# Refining a nanobody against a helix-turn-helix domain

The target is a helix-turn-helix domain-containing protein from Alphaproteobacteria, and the sequence may represent just one domain of it. The binding site is mostly helical, with a short loop between two of its helices. The binder is a 115-residue nanobody. All structures and binding outcomes here are computed, and none has been measured.

Target sequence: MDGAVARAVKLINDGALDAESVVSLAMRLGISSRHLARLFERYVGATPRQLAKTLRVQRAKRLLDAGGRTMTDIAFQAGFGSLRRFNAAFAEFYGRAPSSLRAKKNRG

Starting nanobody: QVQLQESGGGLVQPGGSLRLSCAASGSISGSLVFGWYRQPPGKQREWVATILINSFLNYADSVKGRFAISRDNAKNTVYLQMNDLKPEDTAVYYCNAIDVTSLSWGQGTQVTVSS

Predicted complex (target, then binder):
Amino acid sequence: MDGAVARAVKLINDGALDAESVVSLAMRLGISSRHLARLFERYVGATPRQLAKTLRVQRAKRLLDAGGRTMTDIAFQAGFGSLRRFNAAFAEFYGRAPSSLRAKKNRG
Amino acid sequence: QVQLQESGGGLVQPGGSLRLSCAASGSISGSLVFGWYRQPPGKQREWVATILINSFLNYADSVKGRFAISRDNAKNTVYLQMNDLKPEDTAVYYCNAIDVTSLSWGQGTQVTVSS
């Protein structure tokens, strides 16, 4: 049972919900979407989609820190569907635009 | 990998308050999802609270209005403020960072609510 949650988290971290539905993810795990939702409520405290958004931001931060990519490349490689969504989510999590973090590092 | 260590547990009377701390090795600003969990005596581990991003907070129904999760990035620490404690809150309390897919649990900190 706990194995299914760990597998779901890993799949989401690898981008599963960037292009496919929660129903499709649950089918890959061999459980119903309702059961997956109950597991996330009990063991994570967030929905699969909320977790996916958070993990996309974390992936984007790692790409930003590595350097050498445009903001557009970072957004899409992190799994965002648009630059606008990337900028909004990043500002929500970090309180500032992604470009402001890059500019700060380049001055050092 | 973030390493987490819980502290702040103890013996407290019903109606009392306690603040648990979860100290992280490394910067928690790179870890955006934290949760508190508890395992009551003879029962399965259950979810208590989650902080997702700076402002999204969620709580189990049994603790809503009494417990508050927060994070302090400068101190690399996540907190669980527990007020109006009841005997049924007695448990070992654990924190977890969800950006580490393992769901591994630390040693936990014991909270005992008894008169």

Residues are numbered sequentially along each chain, without an antibody numbering scheme.

In the starting model, the binder's Y37, T50 and N58 hydrogen-bond to the backbone of target Y43, V44 and G45, respectively. In CDR2, L52 rests against target T54 and F56 against target Q50, while N54 hydrogen-bonds to the backbone of target F93. CDR1 meets target Q58. Each trial alters the current lead, which at first is this starting design.

## The CDR2 and CDR3 loops

Trial 1 pairs I53K in CDR2 with I98Y in CDR3, and the binder plausibly binds the target less well. Originally, I53 grazes target T54, and I98 grazes target V9 and V44. The variant has no reliable pose, so its contacts cannot be read. A new charge or a bulky ring may fit poorly here, but the two effects cannot be separated.

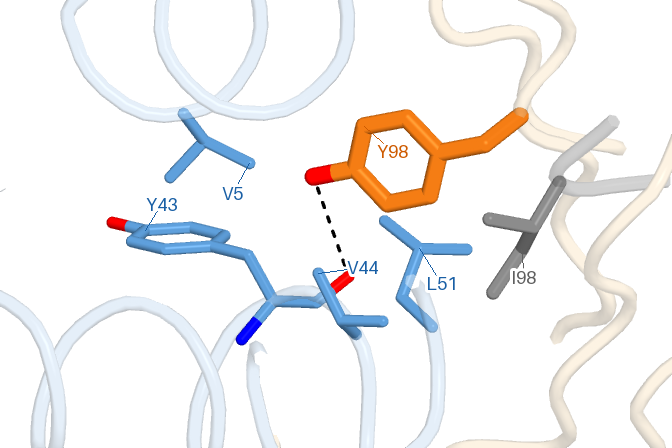
I98Y near target V5, Y43, V44 and L51, with the old side chain gray, the new one orange and target residues blue. In every panel, a dashed line is a polar contact in that particular model; the discussion ignores those that don't recur across predictions.

Trial 2 gives CDR3 the substitution D99W, and the complex is predicted to be about as stable as before. Neither aspartate nor tryptophan makes steady contact with the target, so the large ring apparently finds nothing to bury itself against. The starting design stays.

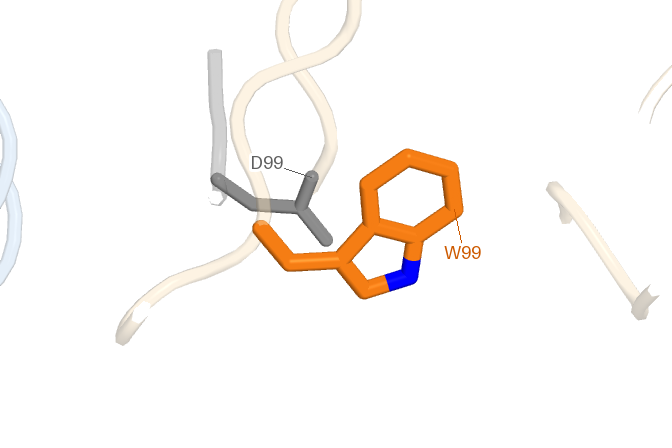
D99W, with the old binder laid onto the new pose and no target residue close enough to draw.

Trial 3 introduces N54L in CDR2, and the result is a large improvement in predicted binding. Asparagine's hydrogen bond to the backbone of target F93 gives way to leucine packing against target T54, V57, Q58, F93 and Y94. With its valine and aromatic rings, this patch probably suits a nonpolar side chain better than an amide.

Elsewhere, binder Y37 gains a hydrogen bond to the backbone of target V44, N96 gains one to the backbone of target Y43, and L103 settles against that tyrosine. N54L is carried forward.

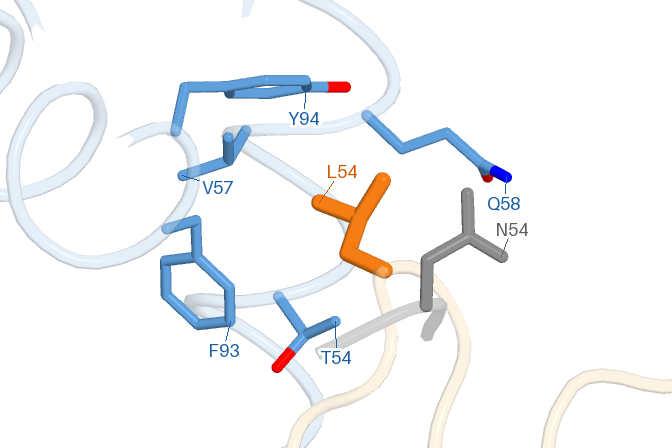
N54L among target T54, V57, Q58, F93 and Y94, with the old binder laid onto the new pose.

In trial 4, D99T produces essentially unaltered binding in the model. Aspartate now brushes target A6 and V9, and threonine does the same. The charge seems to matter little at so marginal a contact, and the lead keeps D99.

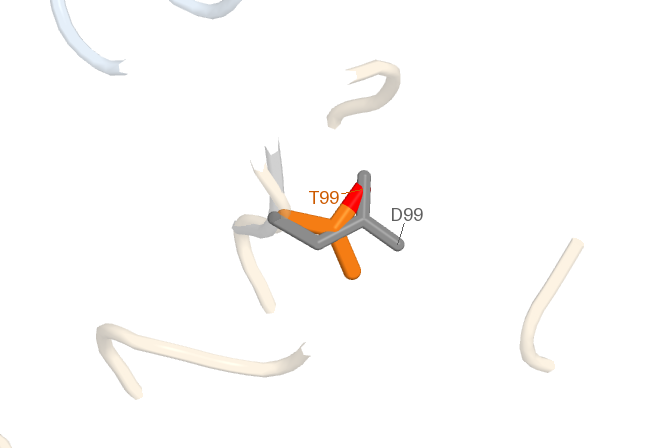
D99T, with no target residue near enough to be shown.

Trial 5 combines L52I with D99E, which, per the model, probably impairs recognition of the target. The binder's L52 lies against target A46, L51 and T54, whereas isoleucine keeps only the last two. Glutamate at 99 just reaches target A6 and no longer brushes V9.

Binder F56 picks up target A46, but L54 loses target T54 and V100 loses target N13. Both loops are disturbed, so neither substitution can be blamed alone, and both are dropped.

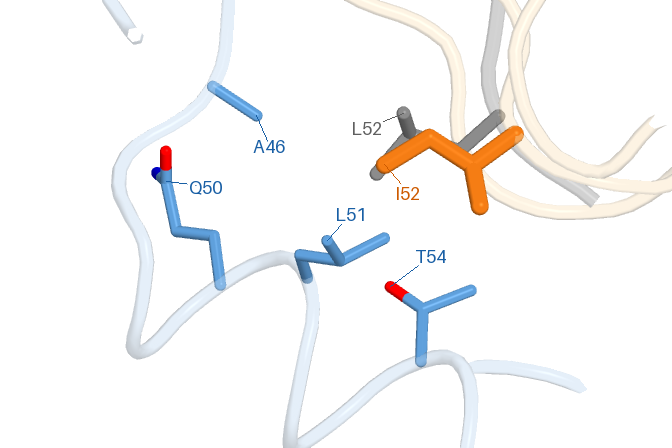
L52I beside target A46, Q50, L51 and T54.

## CDR3 and the target's first helix

Following V100T in trial 6, the binder is expected to hold the target more tightly. Valine and threonine both pack against target K10 and N13. Threonine has a similar shape but replaces a methyl with a hydroxyl, which may suit these polar neighbors, although no new hydrogen bond appears. In CDR2, F56 takes over a contact with target T54 from L54. V100T joins the current lead.

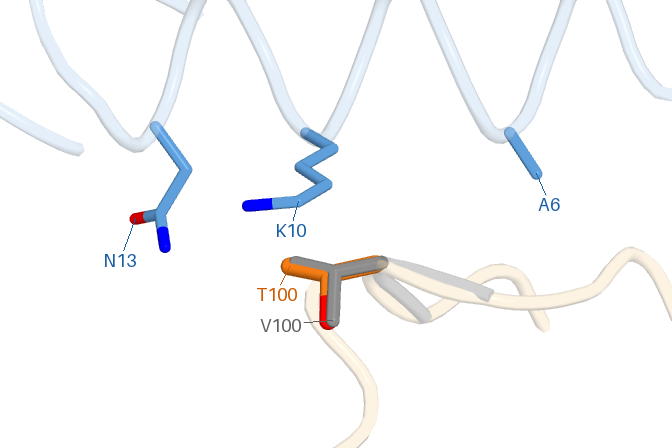
V100T next to target A6, K10 and N13.

With S102R in place in trial 7, the binder plausibly binds much as before. Serine only skims target A6, and arginine does no more despite its length and charge. It seems to find no partner at this edge of CDR3, and S102 stays.

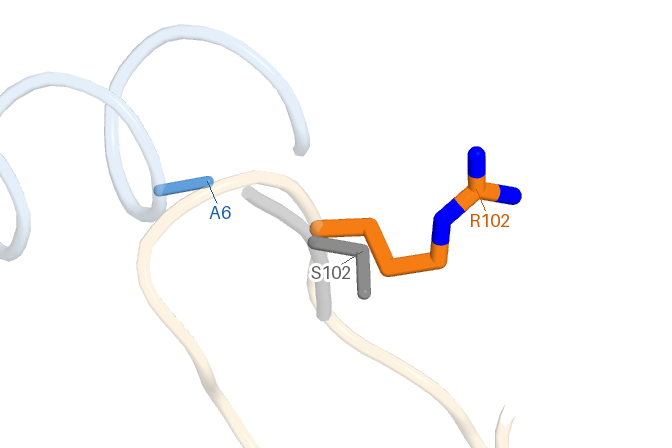
S102R near target A6.

## CDR2 and the target's central helix

In trial 8 the binder acquires L52I alone, and the modelled complex is about as stable as the lead's. Leucine contacts target A46 and L51, while isoleucine, which branches closer to the backbone, contacts L51 and T54.

Binder S55 gains target F93 and F56 gains target A46, but I53 loses target T54, and L54 loses target V57 and F93. These shifts appear to cancel, and L52 stays. The result hints that the decline in trial 5 involved D99E or the combination, though the lead has changed since then.

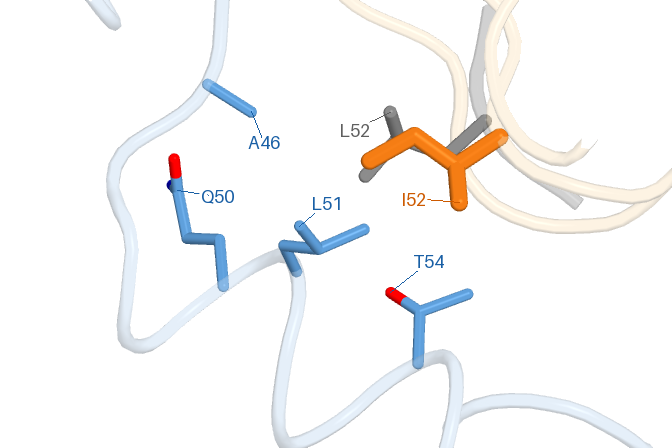
L52I on its own, with target A46, Q50, L51 and T54.

Trial 9 introduces L52I together with F56K, and predicted binding declines sharply. Isoleucine again trades target A46 for T54. The F56 ring lies against target Q50, T54 and F93, whereas lysine here makes only glancing contact with the last two.

Binder Y37 also loses its hydrogen bond to the backbone of target V44, and L54 loses target V57. T50 shifts its packing from target G45 to V44, and N58 packs against G45. Since L52I alone is tolerated, losing the ring in this particular setting may be what unsettles the interface. The pair is discarded.

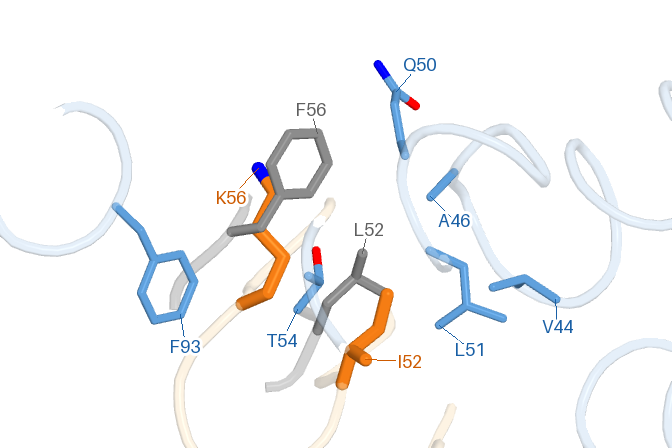
L52I and F56K with target V44, A46, Q50, L51, T54 and F93.

What I53V and L54M produce in trial 10 is roughly unchanged predicted binding. Valine preserves isoleucine's contacts with target T54, L55 and Q58. Methionine, however, only grazes target Q58, where leucine packs against V57, Q58, F93 and Y94. Binder L32 also loses target L55. Both replacements remain nonpolar, but the contacts do not explain why these losses cost so little. The current lead stays.

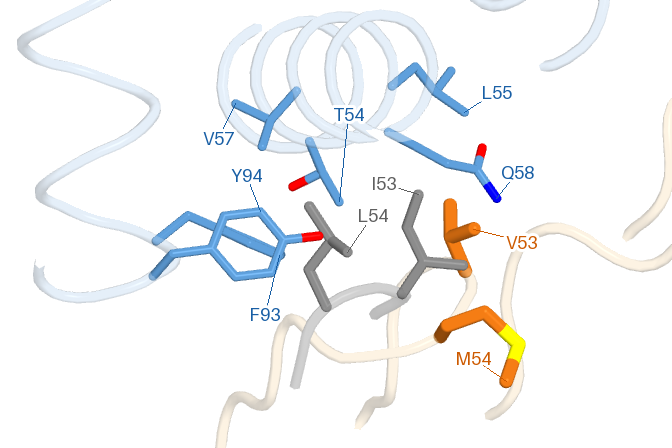
I53V and L54M facing target T54, L55, V57, Q58, F93 and Y94.

Trial 11 pairs I53P with F56K, and the model suggests that this enhances recognition of the target. Proline keeps isoleucine's contacts with target T54 and L55 and exchanges Q58 for L51. Lysine gives up phenylalanine's contact with target Q50, but this time packs against T54 and F93, presumably through its hydrocarbon stem. Binder L54 regains target T54, while L52 loses target L51.

Proline restricts the backbone and may hold CDR2 in a shape that accommodates lysine. Neither substitution is tested alone, so the credit belongs to the pair, and both are carried forward. Set beside trial 9, this shows how much a substitution's prospects can depend on its neighbors.

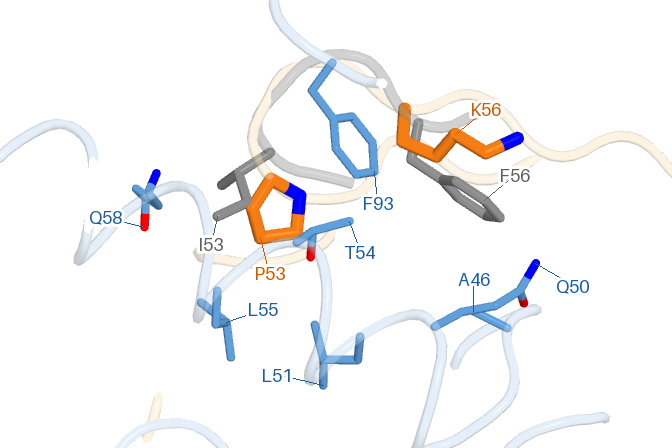
I53P and F56K with target A46, Q50, L51, T54, L55, Q58 and F93.

## Around the target's short loop

Following N58D in trial 12, the binder is predicted to bind less tightly. Asparagine hydrogen-bonds to the backbone of target G45 and to target Q50. Aspartate makes neither bond and merely brushes G45, and binder T50 loses its packing there too. The likely reason is that an amide can donate hydrogen bonds, whereas a carboxylate of similar size can only accept them. N58 is retained.

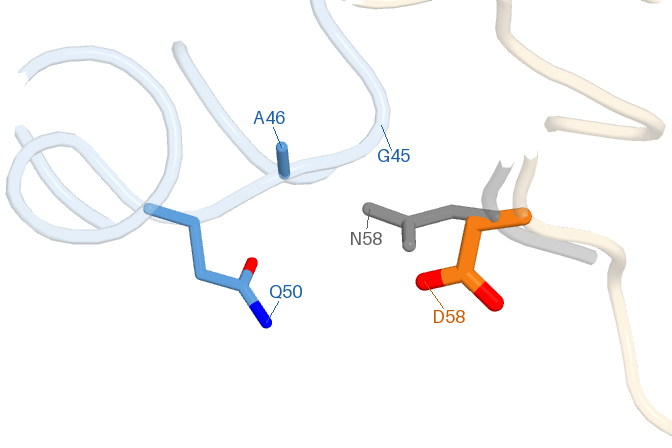
N58D beside target G45, A46 and Q50.

With V33I in CDR1 and T50N in CDR2, the binder of trial 13 plausibly binds far worse. Valine at 33 rests on target V44, while the larger isoleucine contacts target V9 instead. Asparagine at 50 preserves threonine's hydrogen bond to the backbone of target V44 but not its packing against G45.

Binder Y37 loses its own bond to target V44, L52 loses target T54, and L54 loses target Y94, although W105 gains target D2. The fit around the loop may leave little room for larger side chains, but which substitution does the harm is unknown. Neither is kept.

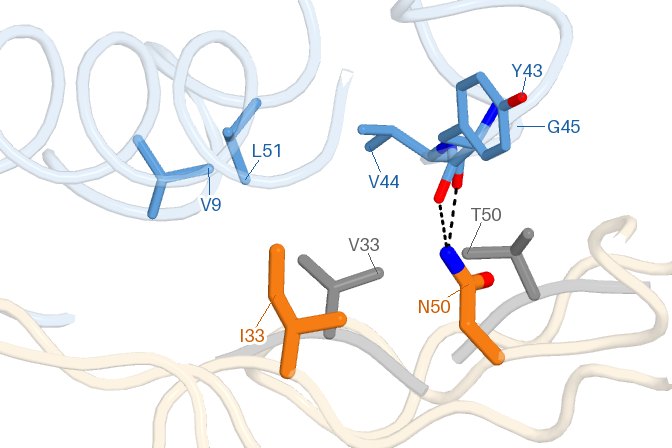
T50N and V33I with target V9, Y43, V44, G45 and L51.

## The rim of the interface

Trial 14 revisits D99T on the current lead, and the complex is again expected to be about as stable as before. Both side chains just touch target A6 and V9. The intervening changes have apparently made threonine no more useful, so D99 remains.

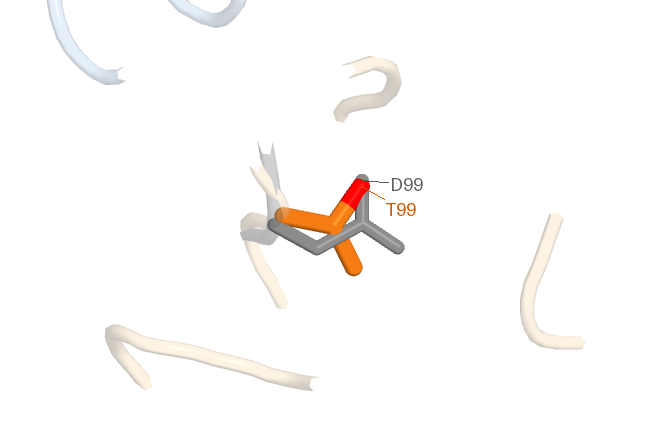
D99T on the current lead, with no target residue close enough to draw.

Trial 15 introduces D99V, which brings a decline in predicted binding. Aspartate's light contacts with target A6 and V9 disappear, and neighboring binder T100 loses target N13. Tryptophan also lacked steady contact in trial 2 without a penalty, so the effect on T100 may matter more than valine's own contacts. The substitution is dropped.

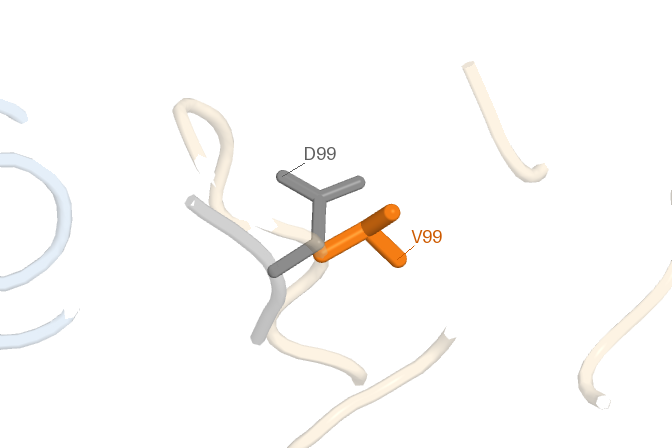
D99V, with no target residue within drawing range.

In trial 16, S31A in CDR1 produces no appreciable change in computed binding. Neither serine nor alanine steadily contacts the target, so removing the hydroxyl probably costs nothing at the interface. The lead keeps S31.

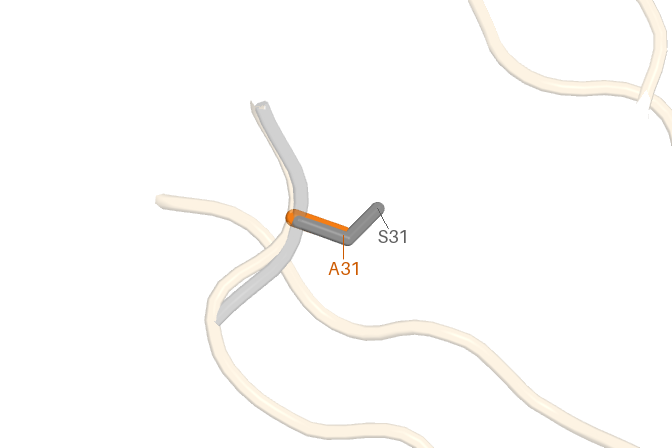
S31A, with no target residue close enough to appear.

## The tip of CDR2

Trial 17 makes the substitution P53G, which, per the model, probably impairs recognition of the target. Proline packs against target L51, T54 and L55, whereas glycine only grazes L55 and Q58. Binder L54 loses target T54 and V57, and T50 loses target G45.

New contacts form between binder L32 and target V9 and between L52 and target L51, and the backbone of L54 hydrogen-bonds to target Q58, but these do not compensate. Glycine probably both removes useful nonpolar surface and loosens the loop. P53 stays.

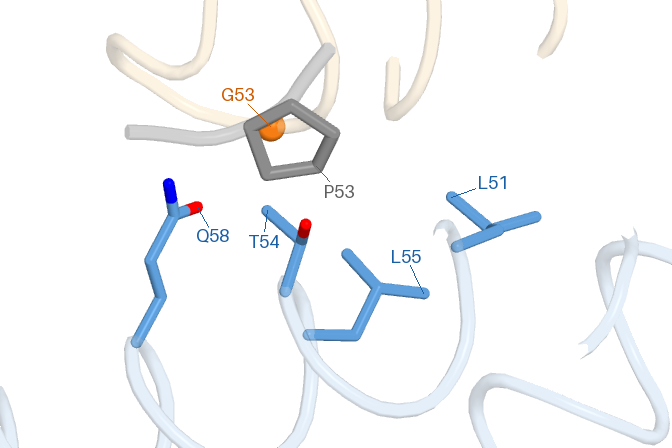
P53G facing target L51, T54, L55 and Q58.

## What this target wants from a binder

The best design overall is the lead from trial 11, carrying I53P, N54L, F56K and V100T. Its modelled interface is confident, and it is predicted to bind far better than the starting design.

Final nanobody: QVQLQESGGGLVQPGGSLRLSCAASGSISGSLVFGWYRQPPGKQREWVATILPLSKLNYADSVKGRFAISRDNAKNTVYLQMNDLKPEDTAVYYCNAIDTTSLSWGQGTQVTVSS

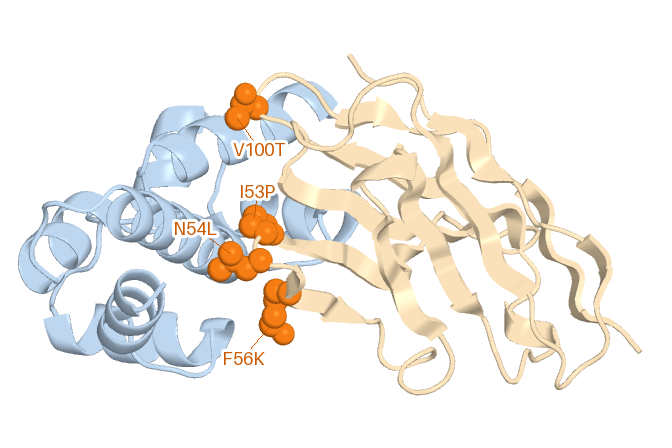
The final complex, with the target pale blue, the binder pale orange and the side chains that differ from the start as orange spheres.

The predictions favor a nonpolar CDR2 tip against the target's central helix and nearby aromatic rings. Leucine at binder position 54, facing target T54, V57, Q58, F93 and Y94, gives the largest gain from a single substitution. Position 52 accepts leucine or isoleucine when changed alone. Position 53 favors a nonpolar side chain against target L51, T54 and L55, with proline doing best in partnership with K56.

Along target Y43 to G45, the models favor hydrogen bonds to the backbone from binder Y37, T50, N58 and N96, with V33 and W47 packing alongside. In CDR3, the small, polar T100 suits target K10 and N13, while I98 and L103 cover nonpolar surface around target V5, V9 and Y43. The substitutions tried at binder positions 31, 99 and 102 offer no gain.

The predictions argue against aspartate at binder position 58, glycine at 53 and valine at 99. They also disfavor the pairs I53K with I98Y, L52I with D99E, V33I with T50N, and L52I with F56K, without establishing that each member is harmful by itself.